Q: What chemical problem does this site pose?

A: The target, a DUF488 domain-containing protein from a Clostridiaceae bacterium, presents aromatic rings mixed with charged side chains, many of them on loops. A binder has to cover the rings while giving nearby polar groups suitable partners. All structures and binding outcomes here are computed, and none is measured.

Q: Here is the target: MITTSYMANYRKFGNRTPVCIMRWKPKYFDGIYFSSLAPSSENLSSYKDGRISFGTFHDDMLKQLEVLNPREVLHQLEQLGSDIVLLCTCKDYEHCHRKIVADWLSKELNIEIKEL

And here is the starting 66-residue minibinder: GMSDAARETLDTMEALAEALGLSDDDIDDLFEEFHDEYGYDKNYPSVEATLRNFLRFARRFAAERS

Modelled complex:
Amino acid sequence: MITTSYMANYRKFGNRTPVCIMRWKPKYFDGIYFSSLAPSSENLSSYKDGRISFGTFHDDMLKQLEVLNPREVLHQLEQLGSDIVLLCTCKDYEHCHRKIVADWLSKELNIEIKEL
Amino acid sequence: GMSDAARETLDTMEALAEALGLSDDDIDDLFEEFHDEYGYDKNYPSVEATLRNFLRFARRFAAERS
Repeated sequence: MITTSYMANYRKFGNRTPVCIMRWKPKYFDGIYFSSLAPSSENLSSYKDGRISFGTFHDDMLKQLEVLNPREVLHQLEQLGSDIVLLCTCKDYEHCHRKIVADWLSKELNIEIKEL
Repeated sequence: GMSDAARETLDTMEALAEALGLSDDDIDDLFEEFHDEYGYDKNYPSVEATLRNFLRFARRFAAERS
């Protein structure tokens, strides 16, 4: 089972395996990072600095994901645990790359991924 | 699941924010804004430094919302 959430919501993770899809790596988090699902440093800084819109960030993120095999990504995530939570730090799901990743996996693989 | 060490750090950050009187929604905003402020800084040398920086940031954040 794959879910999404954000770091501040950690009390809701339960026994799920947290997997960070963040470019920035907070020192206190010693778990798993899945870097191919994190936005590039350039795309992330451009968006956070206000140099590009979320729409442009979204399109650039999709271009990054389109070079990946979604079935291979799913198999890699399933190797990390039976129940996964994909994490970033942004609380607004609608304007976060974790939604872009979830929608991409859901569409390509016909699976349901819910935000916690 | 999350490691005991990571959970302990997150619990400490949340407890500090609660001690400052912040609501659950404010704490979510604080975590995001803190990580945005310090997320691009390669000089993140220890958990202790992270907690000190977090407390300093949280005090300012709380004062601005009082």

How do they meet?

A: The binder's first helix lies against target Y10, R11 and Y28. Its second helix runs past target A8 and T89 and offers acidic side chains to target K48 and K91. This design is the current lead, and each design is built on and compared with the lead of the moment.

Q: What does F31W/Y44D do to the binder?

A: It is predicted to bind worse. In the second helix, W31 extends phenylalanine's contact with target A8 to M7 and Y28. In the loop, D44 stays against target K27 and adds a backbone hydrogen bond. These added contacts do not explain the decline.

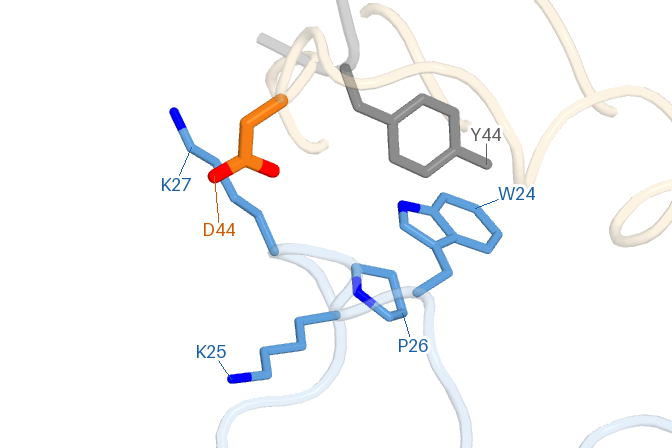
Y44D beside target W24, K25, P26 and K27, with the old side chain gray, the new one orange and target residues blue. Only one of the repeated predictions is pictured each time, with dashes for its possible hydrogen bonds; only those that persist from model to model count as bonds in the text.

Q: What about E14Y/H35Y?

A: The modelled interface improves, and this becomes the current lead. In the first helix, Y14 trades a salt bridge with target R11 for a hydrogen bond. In the second, Y35 gives up histidine's hydrogen bond to target Y28, but reaches M22 and W24 and bonds to the W24 backbone. The larger rings may cover the surface better, though neither can be credited alone.

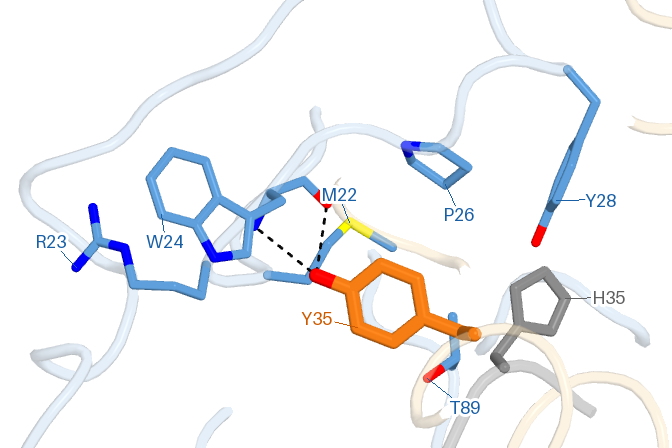
H35Y among target M22, R23, W24, P26, Y28 and T89.

Q: How does D11G/E32K fare?

A: It is expected to hurt greatly, and no reliable bound arrangement emerges. In the lead, binder D11 hydrogen-bonds to target Y10, and binder E32 pairs with target K48. Glycine removes a side chain and can loosen a helix, while lysine reverses a charge. Either could contribute.

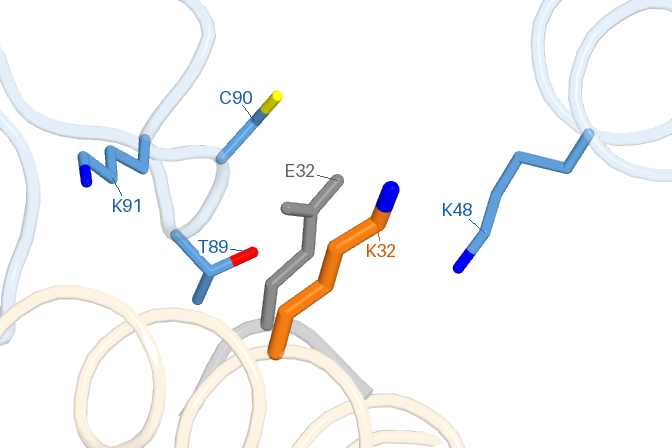
E32K with target K48, T89, C90 and K91.

Q: And F31L/D36S, both in the second helix?

A: The pair is predicted to weaken binding sharply. L31 still touches target A8, but S36 loses aspartate's salt bridge and hardly reaches target K48. The missing charge is a plausible cause, as is the missing ring.

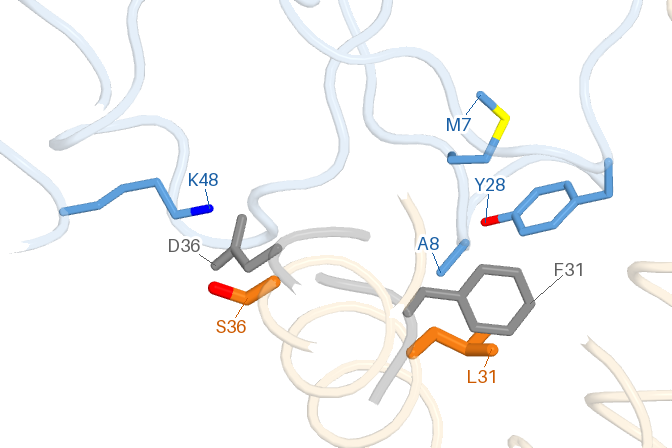
F31L and D36S with target M7, A8, Y28 and K48.

Q: What follows from F34Y/Y35W?

A: Predicted binding is about the same, so the lead stays. Binder Y34 largely loses contact with target Y28. Binder W35 leaves target M22 and W24 for M7 and A8, and hydrogen-bonds to Y28, so gains may offset losses.

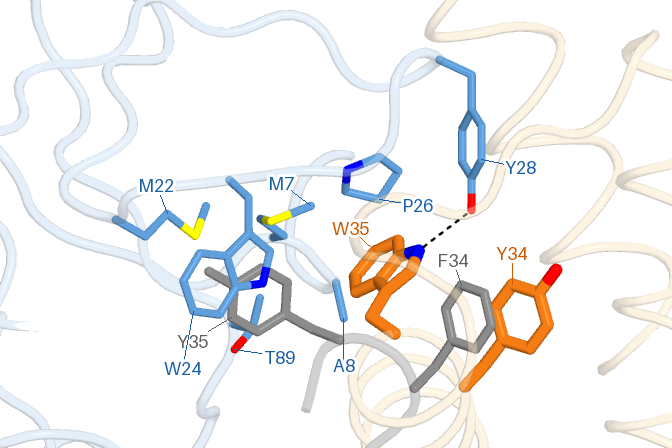
Y35W and F34Y near target M7, A8, M22, W24, P26, Y28 and T89.

Q: What does A6K do?

A: It is expected to reduce affinity. In the first helix, alanine rests against target F29, whereas lysine spreads across Y28, F29 and D30. Meanwhile, binder T9 loses target Y28 and binder L10 loses target M7, suggesting that the long charged chain disturbs neighboring packing.

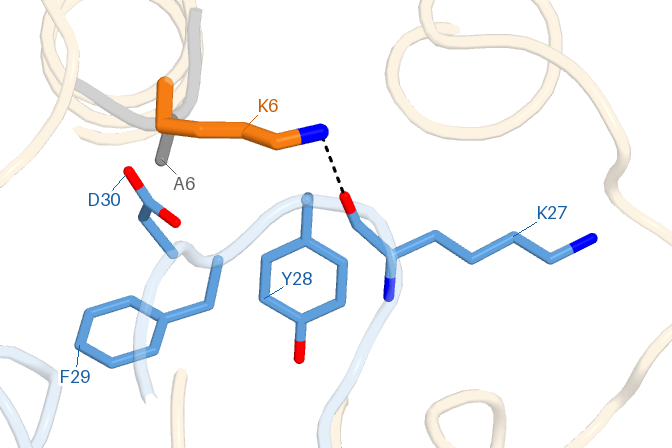
A6K beside target K27, Y28, F29 and D30.

Q: And A6K/E32Y?

A: This is predicted to bind far worse, with no dependable placement on the target. Tyrosine cannot keep binder E32's salt bridge to target K48. Since the lysine alone costs less, tyrosine probably adds to the damage, through bulk or lost charge.

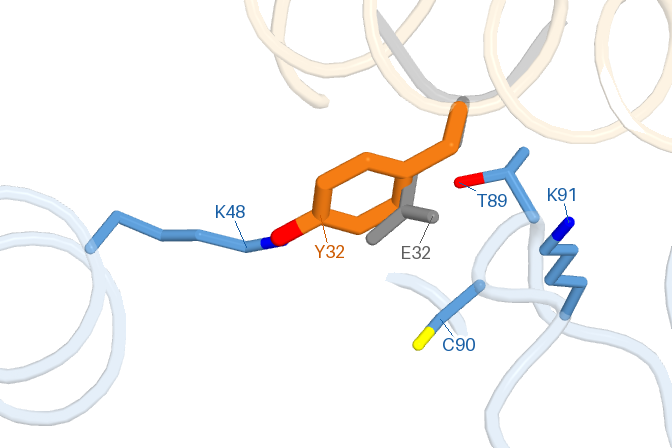
E32Y, overlaid on the current lead's pose, with target K48, T89, C90 and K91.

Q: What happens with Y40R?

A: It is predicted to strengthen binding and joins the current lead. The tyrosine, in the loop after the second helix, only grazes target W24. Arginine lies against that ring and forms a salt bridge with target D49. Its length and flat, positive tip probably suit an aromatic ring with an acid nearby.

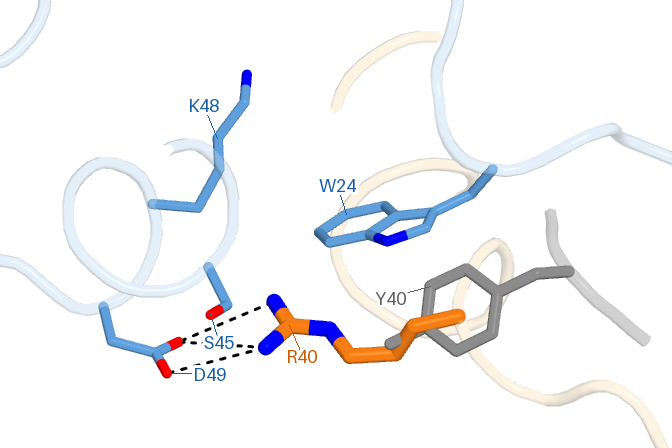
Y40R with target W24, S45, K48 and D49.

Q: How about E32K/Y35Q?

A: Expected affinity is essentially unchanged, and neither replacement is kept. Binder Q35 retains the hydrogen bond to the target W24 backbone and the contact with T89, but covers less surface. Binder K32 puts a like charge near target K48. The salt bridge it replaces therefore seems dispensable here, which casts more suspicion on D11G in the earlier pair.

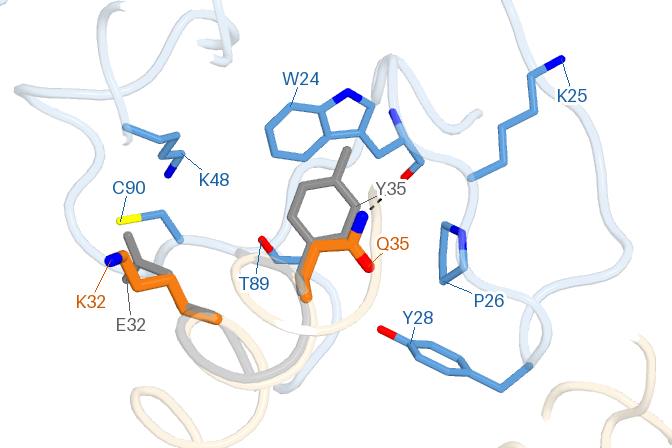
Y35Q and E32K with target W24, K25, P26, Y28, K48, T89 and C90.

Q: What comes of A6K/D11S?

A: The modelled interface deteriorates badly. Binder K6 touches target D30. Binder S11 still meets target Y10 but lacks aspartate's hydrogen bonds, and neighboring L10 loses its backbone bond to that tyrosine too. This suggests that the bonds to Y10 matter, although A6K is already a predicted liability.

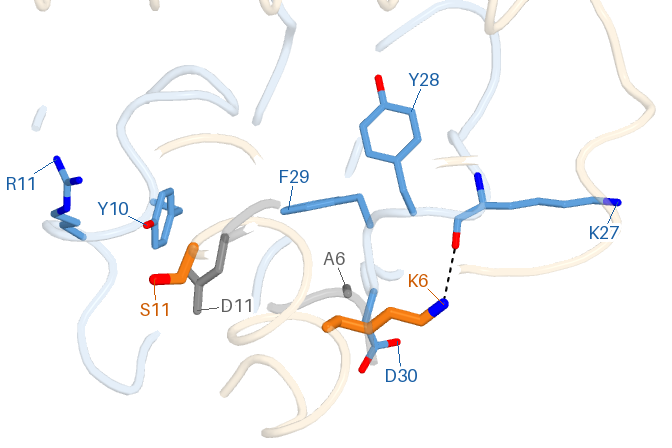
A6K and D11S with target Y10, R11, K27, Y28, F29 and D30.

Q: What is the effect of S3R?

A: It is expected neither to help nor to hurt, and is not kept. Near the binder's N-terminus, a hydrogen bond to target D30 becomes a salt bridge. On a flexible end, competition from water may leave little net gain.

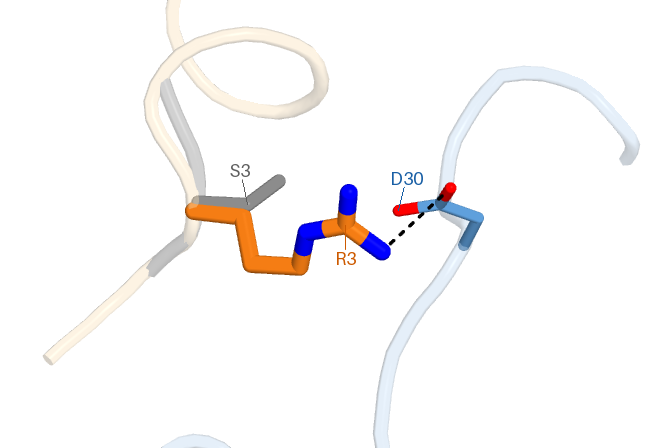
S3R beside target D30.

Q: And P45K?

A: The modelled interface is about as good as before, so proline stays. Both side chains only skim target K27, so this binder loop position probably contributes little.

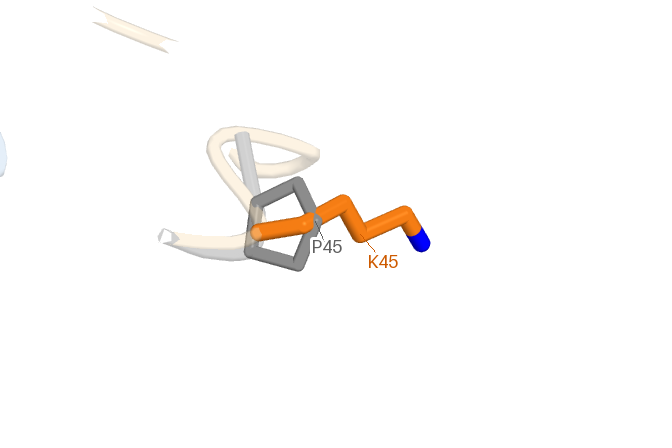
P45K, with no target residue near enough to be drawn.

Q: What about E18R/V47L?

A: Predicted binding holds level, leaving the lead in place. Binder E18 scarcely meets target R11, and arginine finds no lasting partner. In the third helix, L47 touches target Y28 where valine touched K27, apparently an even exchange.

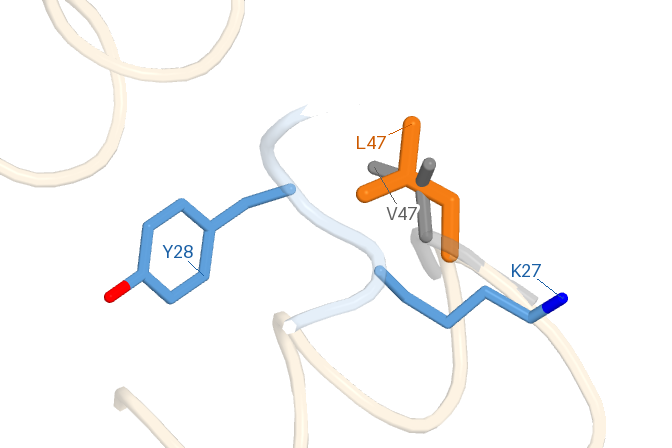
V47L beside target K27 and Y28.

Q: How does D28V/F31L come out?

A: It is expected to reduce affinity severely. In the second helix, V28 touches target Y6, A8 and K91 but cannot make aspartate's hydrogen bond to Y6. Binder L31 again keeps contact with target A8. Both designs containing F31L fall steeply, so the ring may matter, but each also removes an aspartate.

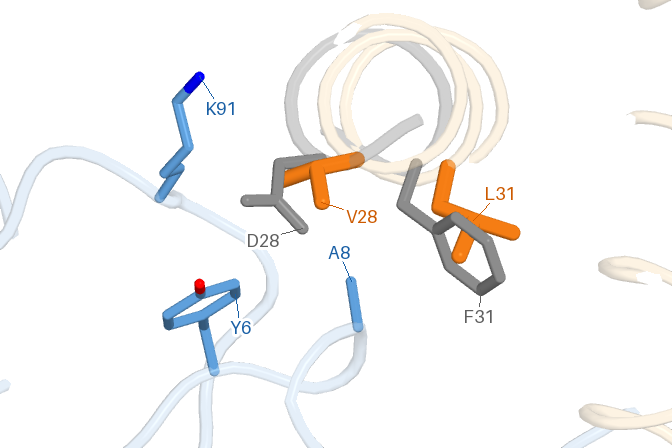
D28V and F31L with target Y6, A8 and K91.

Q: What does G39L/T50D do?

A: It is predicted to bind better, and both replacements enter the current lead. At the end of the second helix, L39 settles against target P26, where glycine offered almost no contact. In the third helix, threonine only brushed target K27 and Y28, while D50 hydrogen-bonds to the backbone of both. Nonpolar cover and backbone bonding may together secure this target loop, though their shares are unknown.

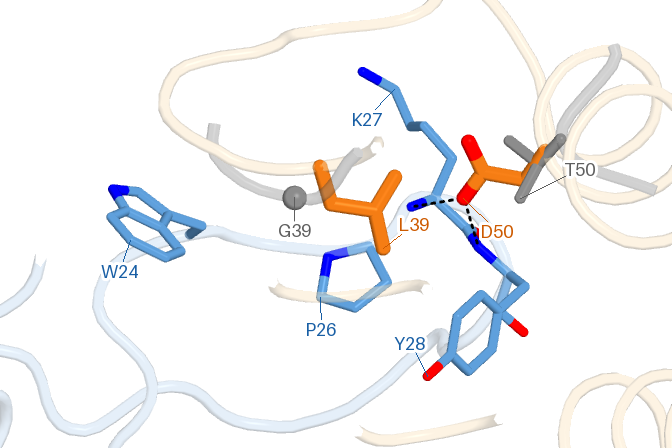
T50D and G39L with target W24, P26, K27 and Y28.

Q: And M13I/D25E?

A: The pair is expected to hurt substantially. Binder I13 touches target Y28 as methionine did, and binder E25 gains a salt bridge with target K91. However, binder E32 loses its bond to the K91 backbone, and binder D41 no longer rests on target W24. Branched isoleucine may fit differently, or the longer acid may shift the second helix, but the contacts leave the size of the drop unexplained.

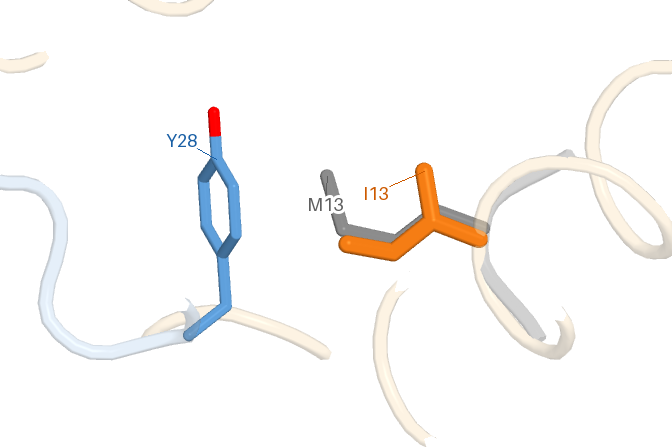
M13I beside target Y28.

Q: What happens with T9F/D50I?

A: This is predicted to weaken binding. Binder F9 touches target Y28, as threonine did. Binder I50 also touches that ring but forfeits both hydrogen bonds to the target backbone. That fits a preference for aspartate here, although the bulkier F9 could also be responsible.

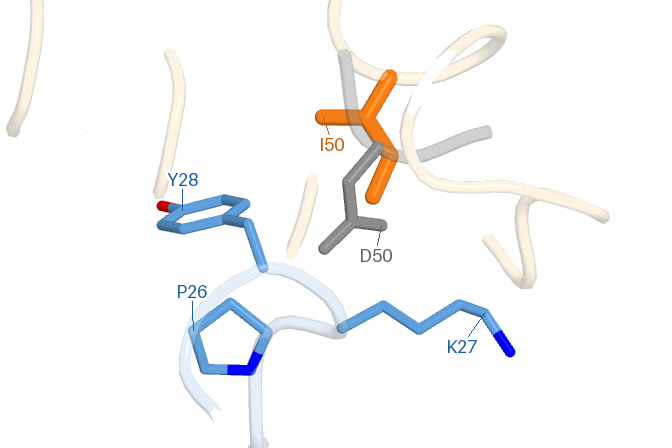
D50I with target P26, K27 and Y28.

Q: How does A6I/Y35I fare?

A: Expected affinity hardly moves, and the lead stays. Binder I6 keeps the contact with target F29. Binder I35 loses the hydrogen bonds to the backbone of target R23 and W24 but adds packing against P26 and Y28, which may compensate.

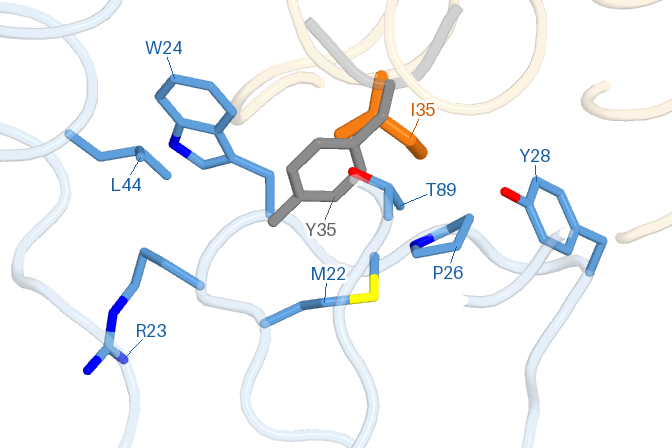
Y35I among target M22, R23, W24, P26, Y28, L44 and T89.

Q: Which design is best overall?

A: The one carrying E14Y/H35Y/G39L/Y40R/T50D. It is predicted to bind far better than the start, and its interface is modelled with confidence.

Its sequence is: GMSDAARETLDTMYALAEALGLSDDDIDDLFEEFYDEYLRDKNYPSVEADLRNFLRFARRFAAERS

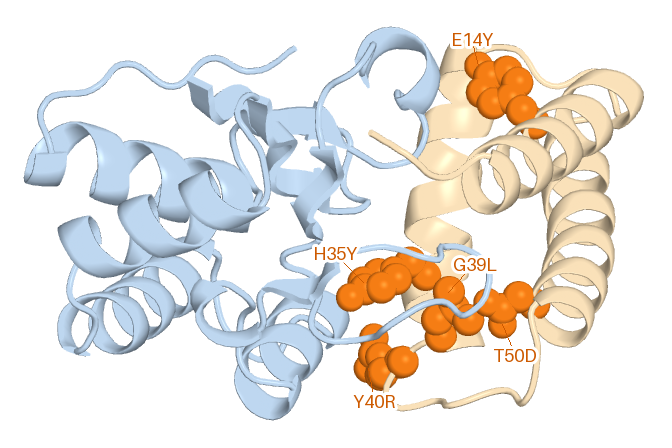
The final complex, with the target pale blue, the binder pale orange and side chains that differ from the start as orange spheres.

Q: What does this target want from a binder?

A: The predictions favor nonpolar cover combined with well-placed polar bonds. Binder T9, L10, M13, F34 and V47 surround target Y28, with F31 against target M7 and A8, and L39 against target P26. Binder Y14 meets target Y10 and R11. Tyrosine suits binder position 35, though tryptophan, glutamine and isoleucine appear tolerated in the pairs tried.

The clearest single gain is arginine at binder position 40, reaching target W24 and D49. The predictions also favor aspartates at binder 11 for target Y10, at 28 for Y6, at 36 for K48 and at 50 for the backbone of K27 and Y28, although that evidence comes from paired replacements.

They argue against lysine at binder position 6 and, less directly, against tyrosine at 32, replacing F31, or combining M13I with D25E. New positive charges at the margins, at binder positions 3, 18 and 45, bring no predicted benefit, and an added salt bridge is no guarantee of one.